# Antibody Fv variants against a BON domain-containing protein

The target is a BON domain-containing protein from Thermomonosporaceae.

Target sequence: MTDVPGYLAAHIQERLAAVAHELGIRVDVHGDVVYLRGEVVTEERRRAVEDAARGAAEGHRIRNEVSVVSAREPEGEETLS

Starting Fv, with the heavy chain (HC) and light chain (LC) each numbered sequentially: VH: QVQLQQSGAELVRPGTSVKISCKASGYNFKDYLMGWVKQRPGHGLEWIGDILPAKGITNYNEKFKGKATLTADTSSSTAYMQLSSLTSEDSAVYFCATEKRGLLYWGQGTTLTVSS VL: DIQMTQSSSSFSVSLGDRTTITCKASEDVSKDVAWFQQKPGNAPRLLISGASTLQTGVPSRFSGSGSGKDYTLSITSLQTEDVATYYCQQAYSDVFTFGGGTKLEIK

The predicted pose of the binder on its target:
């Protein structure tokens, strides 16, 4: 090995699982850029994924292509209370 | 030796389009972002956007969406920027720049003059 | 967009002097700041990335520092070839933004 992209992608995926609690985000590294792809249910979780990736990016830029795919209203709670 | 060679100066009329080229050599063109920067006297430097040539993935400064279109031809190692609906505000020097741990390699610049 | 502000548009500086150019970001940019030197008729030249990492071939009299929103470029023992305009740039967001530039002139 000598390919920084392979090491970095694995490190970032480990951090996404450990810190942002997201297991389904794909990490691709091209040149000095880390691309994050996949789906989360809220914008807050999308930002948490980006923040976690920055913590392991080793000077790479982050391009957050994660989509928010919500099946419910972001601020609404159901009438459970 | 990394080299970015841009096409020559352009003098064009308002309302037309222009396409500026940036030919790369000396590095793996397809795997690094190619960015574009606008410079006008008194307005400093403005980032227009970038393209990843291998995938054709673009990212634009919202200010330039609809004005600039970035493309790349990996077979010729050449990036292109098309500017449309030209006005006097588009008169500037335009640079291409490759991102390798920052904006490290720059073209020589292409002067665009939009004259009414 | 993250605004980068260089408070001084120009300095007149004597050869051999130390000078400092400052740059303030509108929000925390986590040291993702670069500094460029530009001489008339030329493209910008990258001097420093990551707030403090000196690029290969850049003289050691150049240095950078800062964190959060506040960043500086220092030049010790100014030389004639250092007469140029200097720009800061944040690379924290997907959209790069540059400071307005600081022109160094010789007294």
């Amino acid at each position: 090995m000598t390919d920084v992209p392979g090491y970095l992608a694995a490190h970032i995926q480990e951090r996404l699982a450990a810190v942002a609690h997201e297991l389904g985000i794909r990490v691709d590294v091209h040149g000095d850029v880390v691309y994050l792809r996949g789906e989360v249910v809220t914008e807050e979780r999308r930002r948490a994924v980006e923040d976690a990736a920055r913590g392991a990016a080793e000077g790479h830029r982050i391009r957050n292509e994660v989509s928010v795919v919500s099946a419910r209203e972001p601020e609404g709670e159901e009438t459970l209370s | 030796q990394v080299q970015l060679q841009q096409s020559g100066a352009e003098l064009v009329r308002p309302g037309t389009s222009v396409k500026i080229s940036c030919k790369a050599s000396g590095y793996n063109f397809k795997d690094y972002l190619m960015g574009w920067v606008k410079q006008r006297p008194g307005h400093g430097l403005e980032w227009i956007g970038d393209i990843l040539p291998a995938k054709g993935i673009t990212n634009y400064n919202e200010k330039f969406k609809g004005k600039a279109t970035l493309t790349a031809d990996t077979s010729s190692s050449t990036a292109y920027m098309q500017l449309s609906s030209l006005t006097s505000e588009d008169s500037a020097v335009y640079f291409c720049a490759t991102e390798k741990r920052g904006l490290l390699y720059w073209g020589q610049g292409t002067t665009l003059t939009v004259s009414s | 967009d993250i605004q980068m502000t260089q408070s001084s548009s120009s300095f007149s500086v004597s050869l051999g002097d130390r000078t400092t150019i400052t740059c303030k970001a509108s929000e925390d940019v986590s040291k993702d700041v670069a500094w460029f030197q530009q001489k008339p008729g030329n493209a910008p030249r990258l001097l420093i990335s990551g707030a403090s990492t000196l690029q290969t071939g850049v003289p050691s009299r150049f240095s950078g520092s800062g964190s959060g929103k506040d960043y500086t470029l220092s030049i010790t023992s100014l030389q004639t070839e250092d007469v140029a305009t200097y720009y800061c740039q944040q690379a924290y967001s997907d959209v790069f933004t540059f400071g307005g530039g600081t022109k160094l002139e010789i007294k």

All structures and effects on binding described here are computed, and none has been measured in an experiment.

## LC S93I

With LC S93I, in CDR-L3, predicted affinity rises over the starting design, and the change is kept. The serine only grazes target R61, while isoleucine lies lightly against target R46, E50 and N64. The pose shifts, moving the backbone hydrogen bond of HC D31 from target G31 to D32. The gain may reflect this new seating as much as the added nonpolar surface.

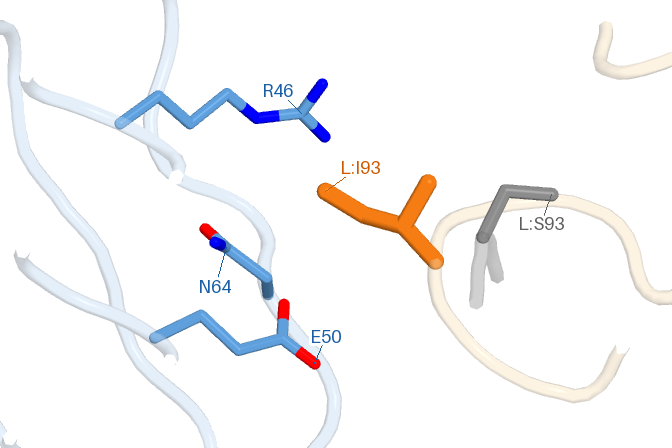
LC S93I near target R46, E50 and N64, with the old binder laid onto the new pose, the old side chain gray, the new one orange and target residues blue. Only one of the repeated predictions is pictured each time, with dashes for its possible hydrogen bonds; the text goes by what most predictions agree on, which may be fewer bonds.

## HC D31I, LC D28E and LC F96R

The variant combining HC D31I, LC D28E and LC F96R scores far below the best design so far and has no reliable pose. Previously, HC D31 meets the target's G31–D32 loop, LC D28 makes a backbone hydrogen bond to target R47, and LC F96 brushes target R61. An arginine beside R61 could be repelled, but the three effects cannot be separated.

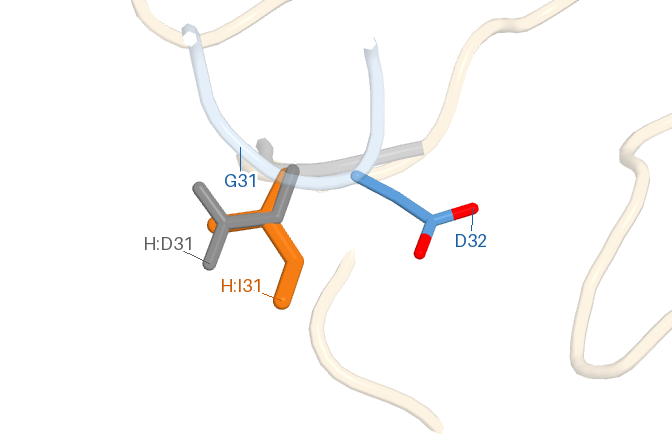
HC D31I beside target G31 and D32, laid onto the earlier pose.

## HC K55D, LC A91G and LC D94N

Together, HC K55D, LC A91G and LC D94N give a far better predicted binder, and all three are carried forward. HC K55 only rests against target H30, whereas aspartate also hydrogen-bonds to H30 and Y35. The backbone hydrogen bond at LC 91 moves from target R61 to R54. LC D94 is in marginal contact with target R46 and N64, while asparagine packs against R63 and N64 and bonds to the N64 backbone. Better polar pairing plausibly helps, though no single change can take the credit.

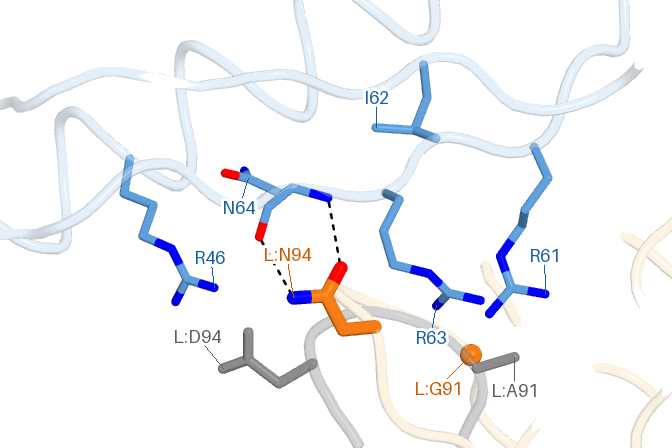
LC D94N and LC A91G with target R46 and R61 to N64.

## HC L52Y

Predicted affinity falls sharply with HC L52Y, in CDR-H2. Leucine sits against target H30, V33 and Y35, and tyrosine loses V33. HC D55 also loses its hydrogen bond to H30, and HC I57 its contact with Y35. The ring is probably too large for this strand surface and disturbs its neighbors.

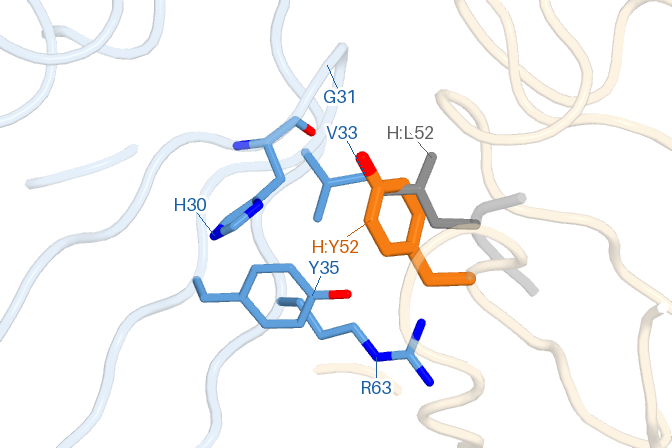
HC L52Y against target H30, V33 and Y35.

## LC S30H

LC S30H, in CDR-L1, has a strongly negative predicted effect. Serine and histidine both only skim target D51, but LC Y92 loses its packing against target E50 and D51. The imidazole may displace that tyrosine while adding nothing of its own.

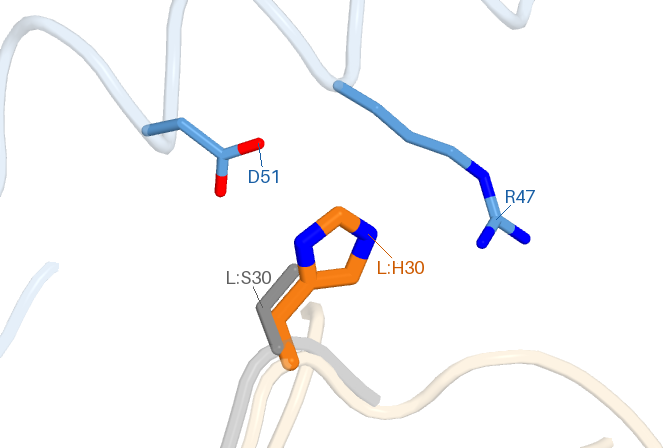
LC S30H near target R47 and D51.

## HC D55K, LC I93S and LC N94S

Combining HC D55K, LC I93S and LC N94S makes a much poorer predicted binder, with no dependable pose. The first two reverse earlier changes, removing the aspartate that bonds to target H30 and Y35 and the isoleucine that now packs against target R47 and E50. The third shortens the side chain lying on target R63 and N64. Any of these losses could contribute.

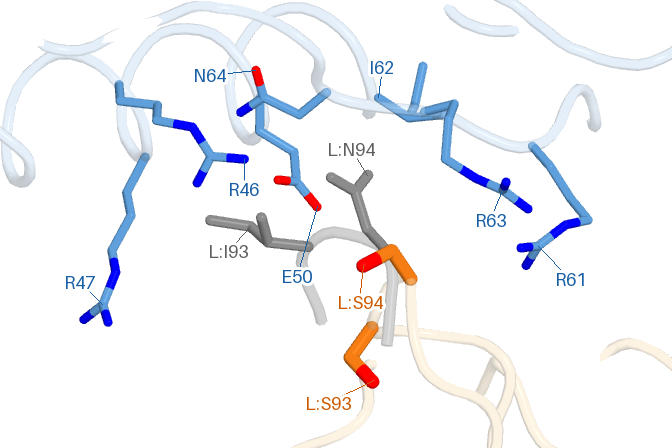
LC N94S and LC I93S with target R46, R47, E50, R63 and N64.

## LC I93R

LC I93R scores far below the best design so far, and the complex cannot be modelled with confidence. Arginine might in principle pair with target E50, but it would also bring positive charge close to R46 and R47. Since isoleucine also outperforms serine, this helix site appears to prefer a moderately sized nonpolar group.

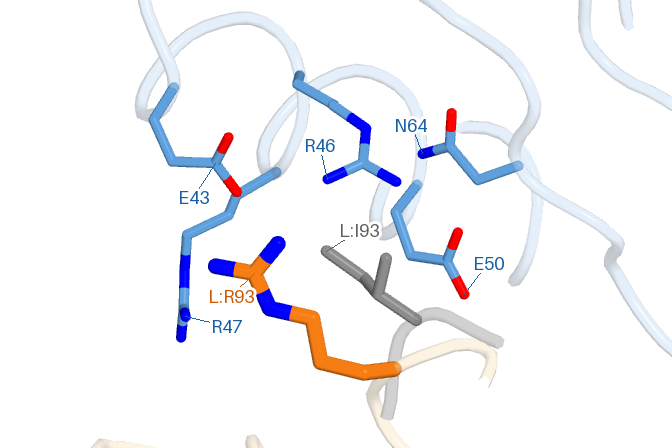
LC I93R near target R46, R47 and E50, laid onto the earlier pose.

## LC D32Y

With LC D32Y, in CDR-L1, predicted affinity drops steeply. The aspartate forms a salt bridge with target R54, whereas tyrosine makes no stable target contact. The pose shifts, and the backbone hydrogen bond from LC G91 to R54 disappears. The charge pair likely anchors the light chain on the helix.

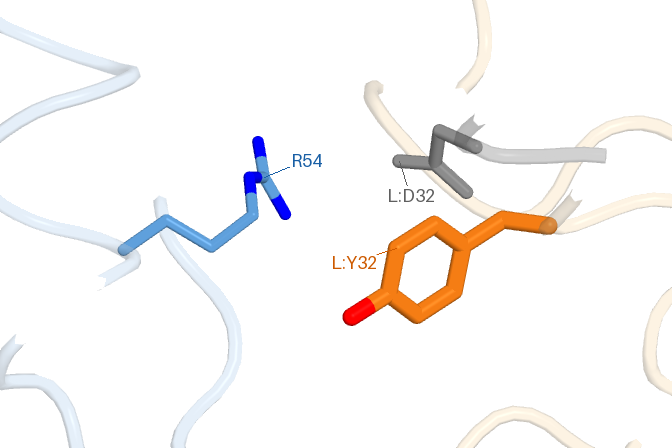
LC D32Y beside target R54.

## HC R101K

HC R101K, in CDR-H3, leaves predicted affinity essentially unchanged and is not adopted. Arginine only brushes target G59, and lysine has no persistent contact. Exchanging one basic residue for another at the rim seems to matter little.

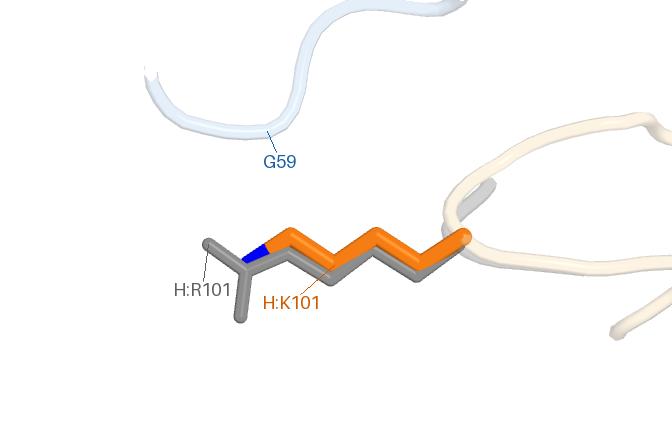
HC R101K near target G59.

## HC D50G

The predicted effect of HC D50G, in CDR-H2, is strongly negative, and no credible pose emerges. The aspartate forms a salt bridge with target R63. Glycine removes that countercharge and adds backbone flexibility, either of which could destabilize the interface.

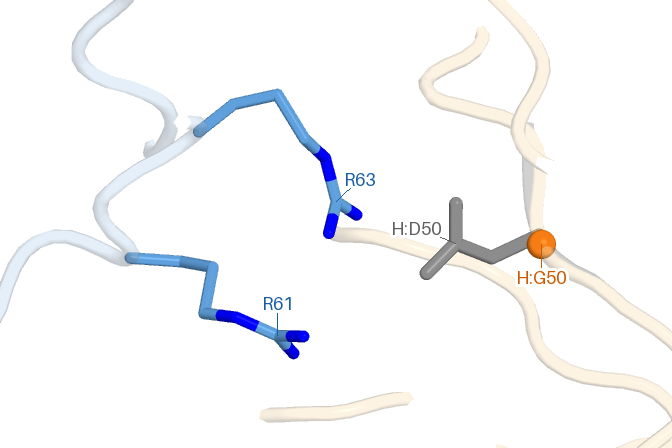
HC D50G near target R61 and R63, laid onto the earlier pose.

## LC G91Q

LC G91Q is a poorer predicted binder than the best design so far. Glutamine hydrogen-bonds to target R63, replacing the glycine's backbone bond to target R54. The pose shifts: HC D31 moves to target H30 and Y35, and both it and HC Y32 lose their contacts with the target's G31–D32 loop. The new bonds apparently do not repay the cost of accommodating a longer side chain.

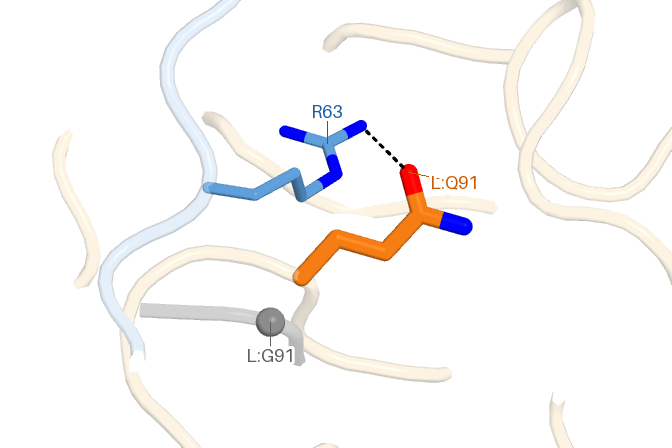
LC G91Q with target R63, the old binder laid onto the new pose.

## HC L33V

Predicted affinity falls a long way with HC L33V, in CDR-H1, and the pose becomes uncertain. Leucine spans target V33 and R61. Valine is also nonpolar, but it is shorter and branches next to the backbone, so it may not reach both.

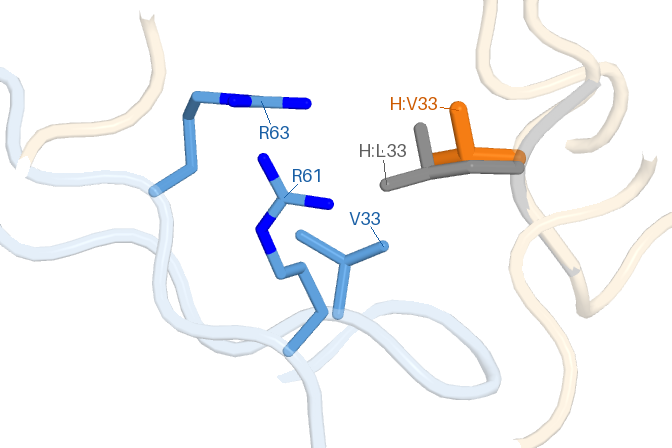
HC L33V near target V33, R61 and R63, laid onto the earlier pose.

## HC D31N, HC R101T and LC N94E

The variant with HC D31N, HC R101T and LC N94E scores far lower and yields no trustworthy pose. The changes affect a contact with the target's G31–D32 loop, a marginal one with G59, and the asparagine bonded to the target N64 backbone. Glutamate is longer and cannot donate a side-chain hydrogen bond, which may matter, but its effect is not isolated.

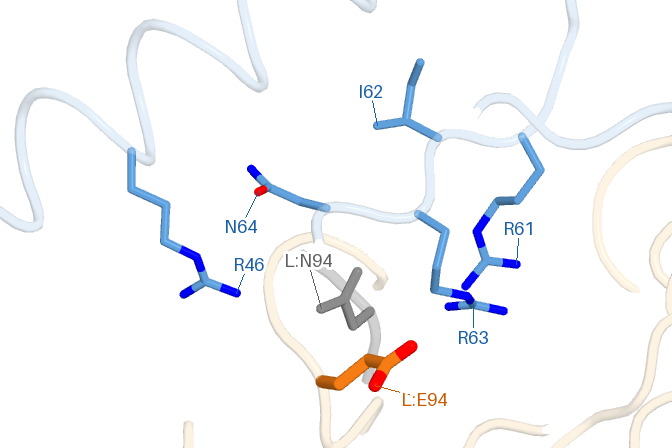
LC N94E near target R61, R63 and N64, laid onto the earlier pose.

## HC A54V

HC A54V, in CDR-H2, has a positive predicted effect and is carried forward. Alanine makes no stable contact, while valine reaches target H30, which HC L52 and D55 already touch. LC N94 also gains a backbone hydrogen bond to target R61. The added methyl groups probably fill out the packing around the histidine.

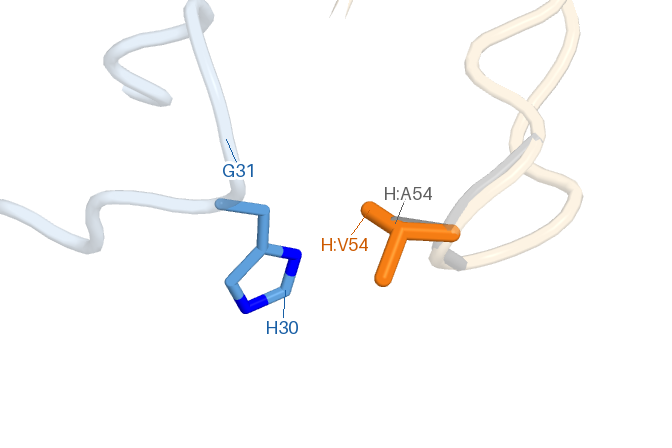
HC A54V beside target H30 and G31.

## HC Y32F

HC Y32F, in CDR-H1, gives a much poorer predicted binder. Both rings pack against target D32, and the only contact lost is the backbone bond between LC N94 and target R61. The contacts do not explain so large a penalty for removing a hydroxyl.

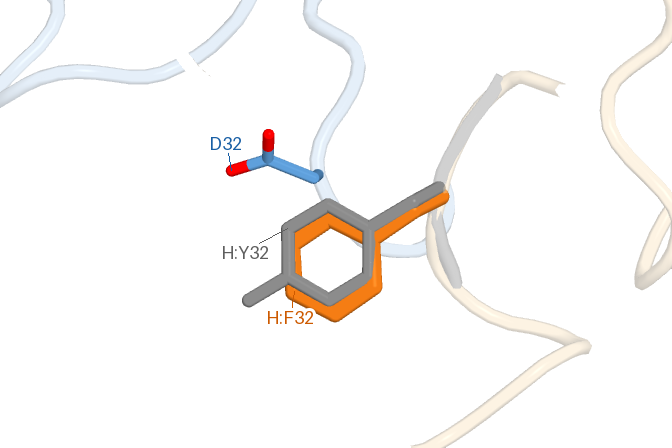
HC Y32F against target D32.

## HC E99D, HC G102R and LC V95I

With HC E99D, HC G102R and LC V95I together, predicted affinity falls heavily and no pose is well defined. Beforehand, HC E99 forms a salt bridge with target R61, LC V95 grazes the same arginine, and HC G102 makes no stable contact. A shorter acid may miss R61, and a new arginine may crowd CDR-H3, but neither is tested alone.

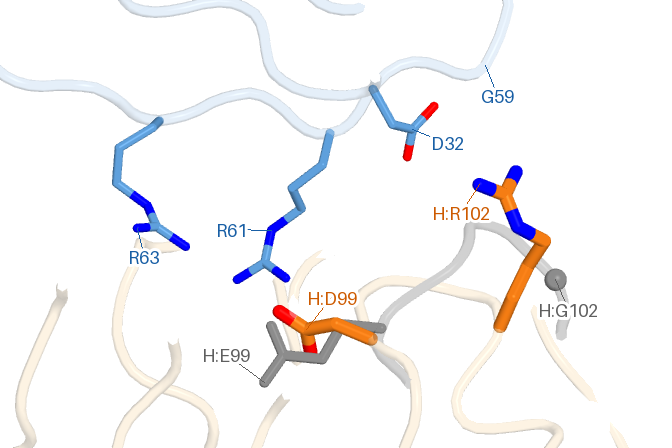
HC E99D and HC G102R near target D32, G59, R61 and R63, laid onto the earlier pose.

## The final design

The best design overall carries HC A54V and K55D with LC A91G, S93I and D94N. It is a far better predicted binder than the starting Fv, and its interface is modelled with confidence.

Final sequences: VH: QVQLQQSGAELVRPGTSVKISCKASGYNFKDYLMGWVKQRPGHGLEWIGDILPVDGITNYNEKFKGKATLTADTSSSTAYMQLSSLTSEDSAVYFCATEKRGLLYWGQGTTLTVSS VL: DIQMTQSSSSFSVSLGDRTTITCKASEDVSKDVAWFQQKPGNAPRLLISGASTLQTGVPSRFSGSGSGKDYTLSITSLQTEDVATYYCQQGYINVFTFGGGTKLEIK

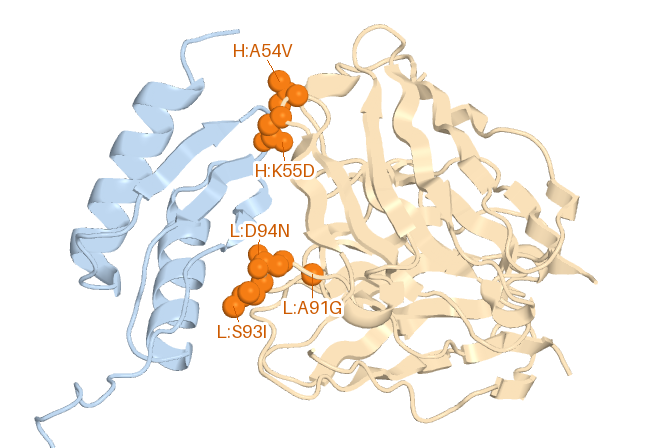
The final complex, with the target pale blue, the binder pale orange and side chains that differ from the start as orange spheres.

## What the target wants from a binder

The predictions favor acidic partners for the target's arginines: HC D50 for R63, LC D32 for R54, HC E99 for R61 and LC E27 for R47. The first two are supported by single changes, and the others mainly by modelled contacts.

On the target strands, they favor closely fitting aliphatic side chains, with leucines at HC 33 and 52 covering V33 and valine at HC 54 against H30. Short hydrogen-bonding residues, HC D55 at target H30 and Y35 and LC N94 at target N64, also appear suitable, although they enter together with LC G91. On the helix, LC Y92 and a nonpolar LC I93 cover target R47 and E50. At the target loop, tyrosine is preferred to phenylalanine at HC 32.

The predictions argue against removing the acids at HC 50 and LC 32, placing arginine at LC 93, shortening HC L33, or adding bulk at HC 52, LC 30 or LC 91.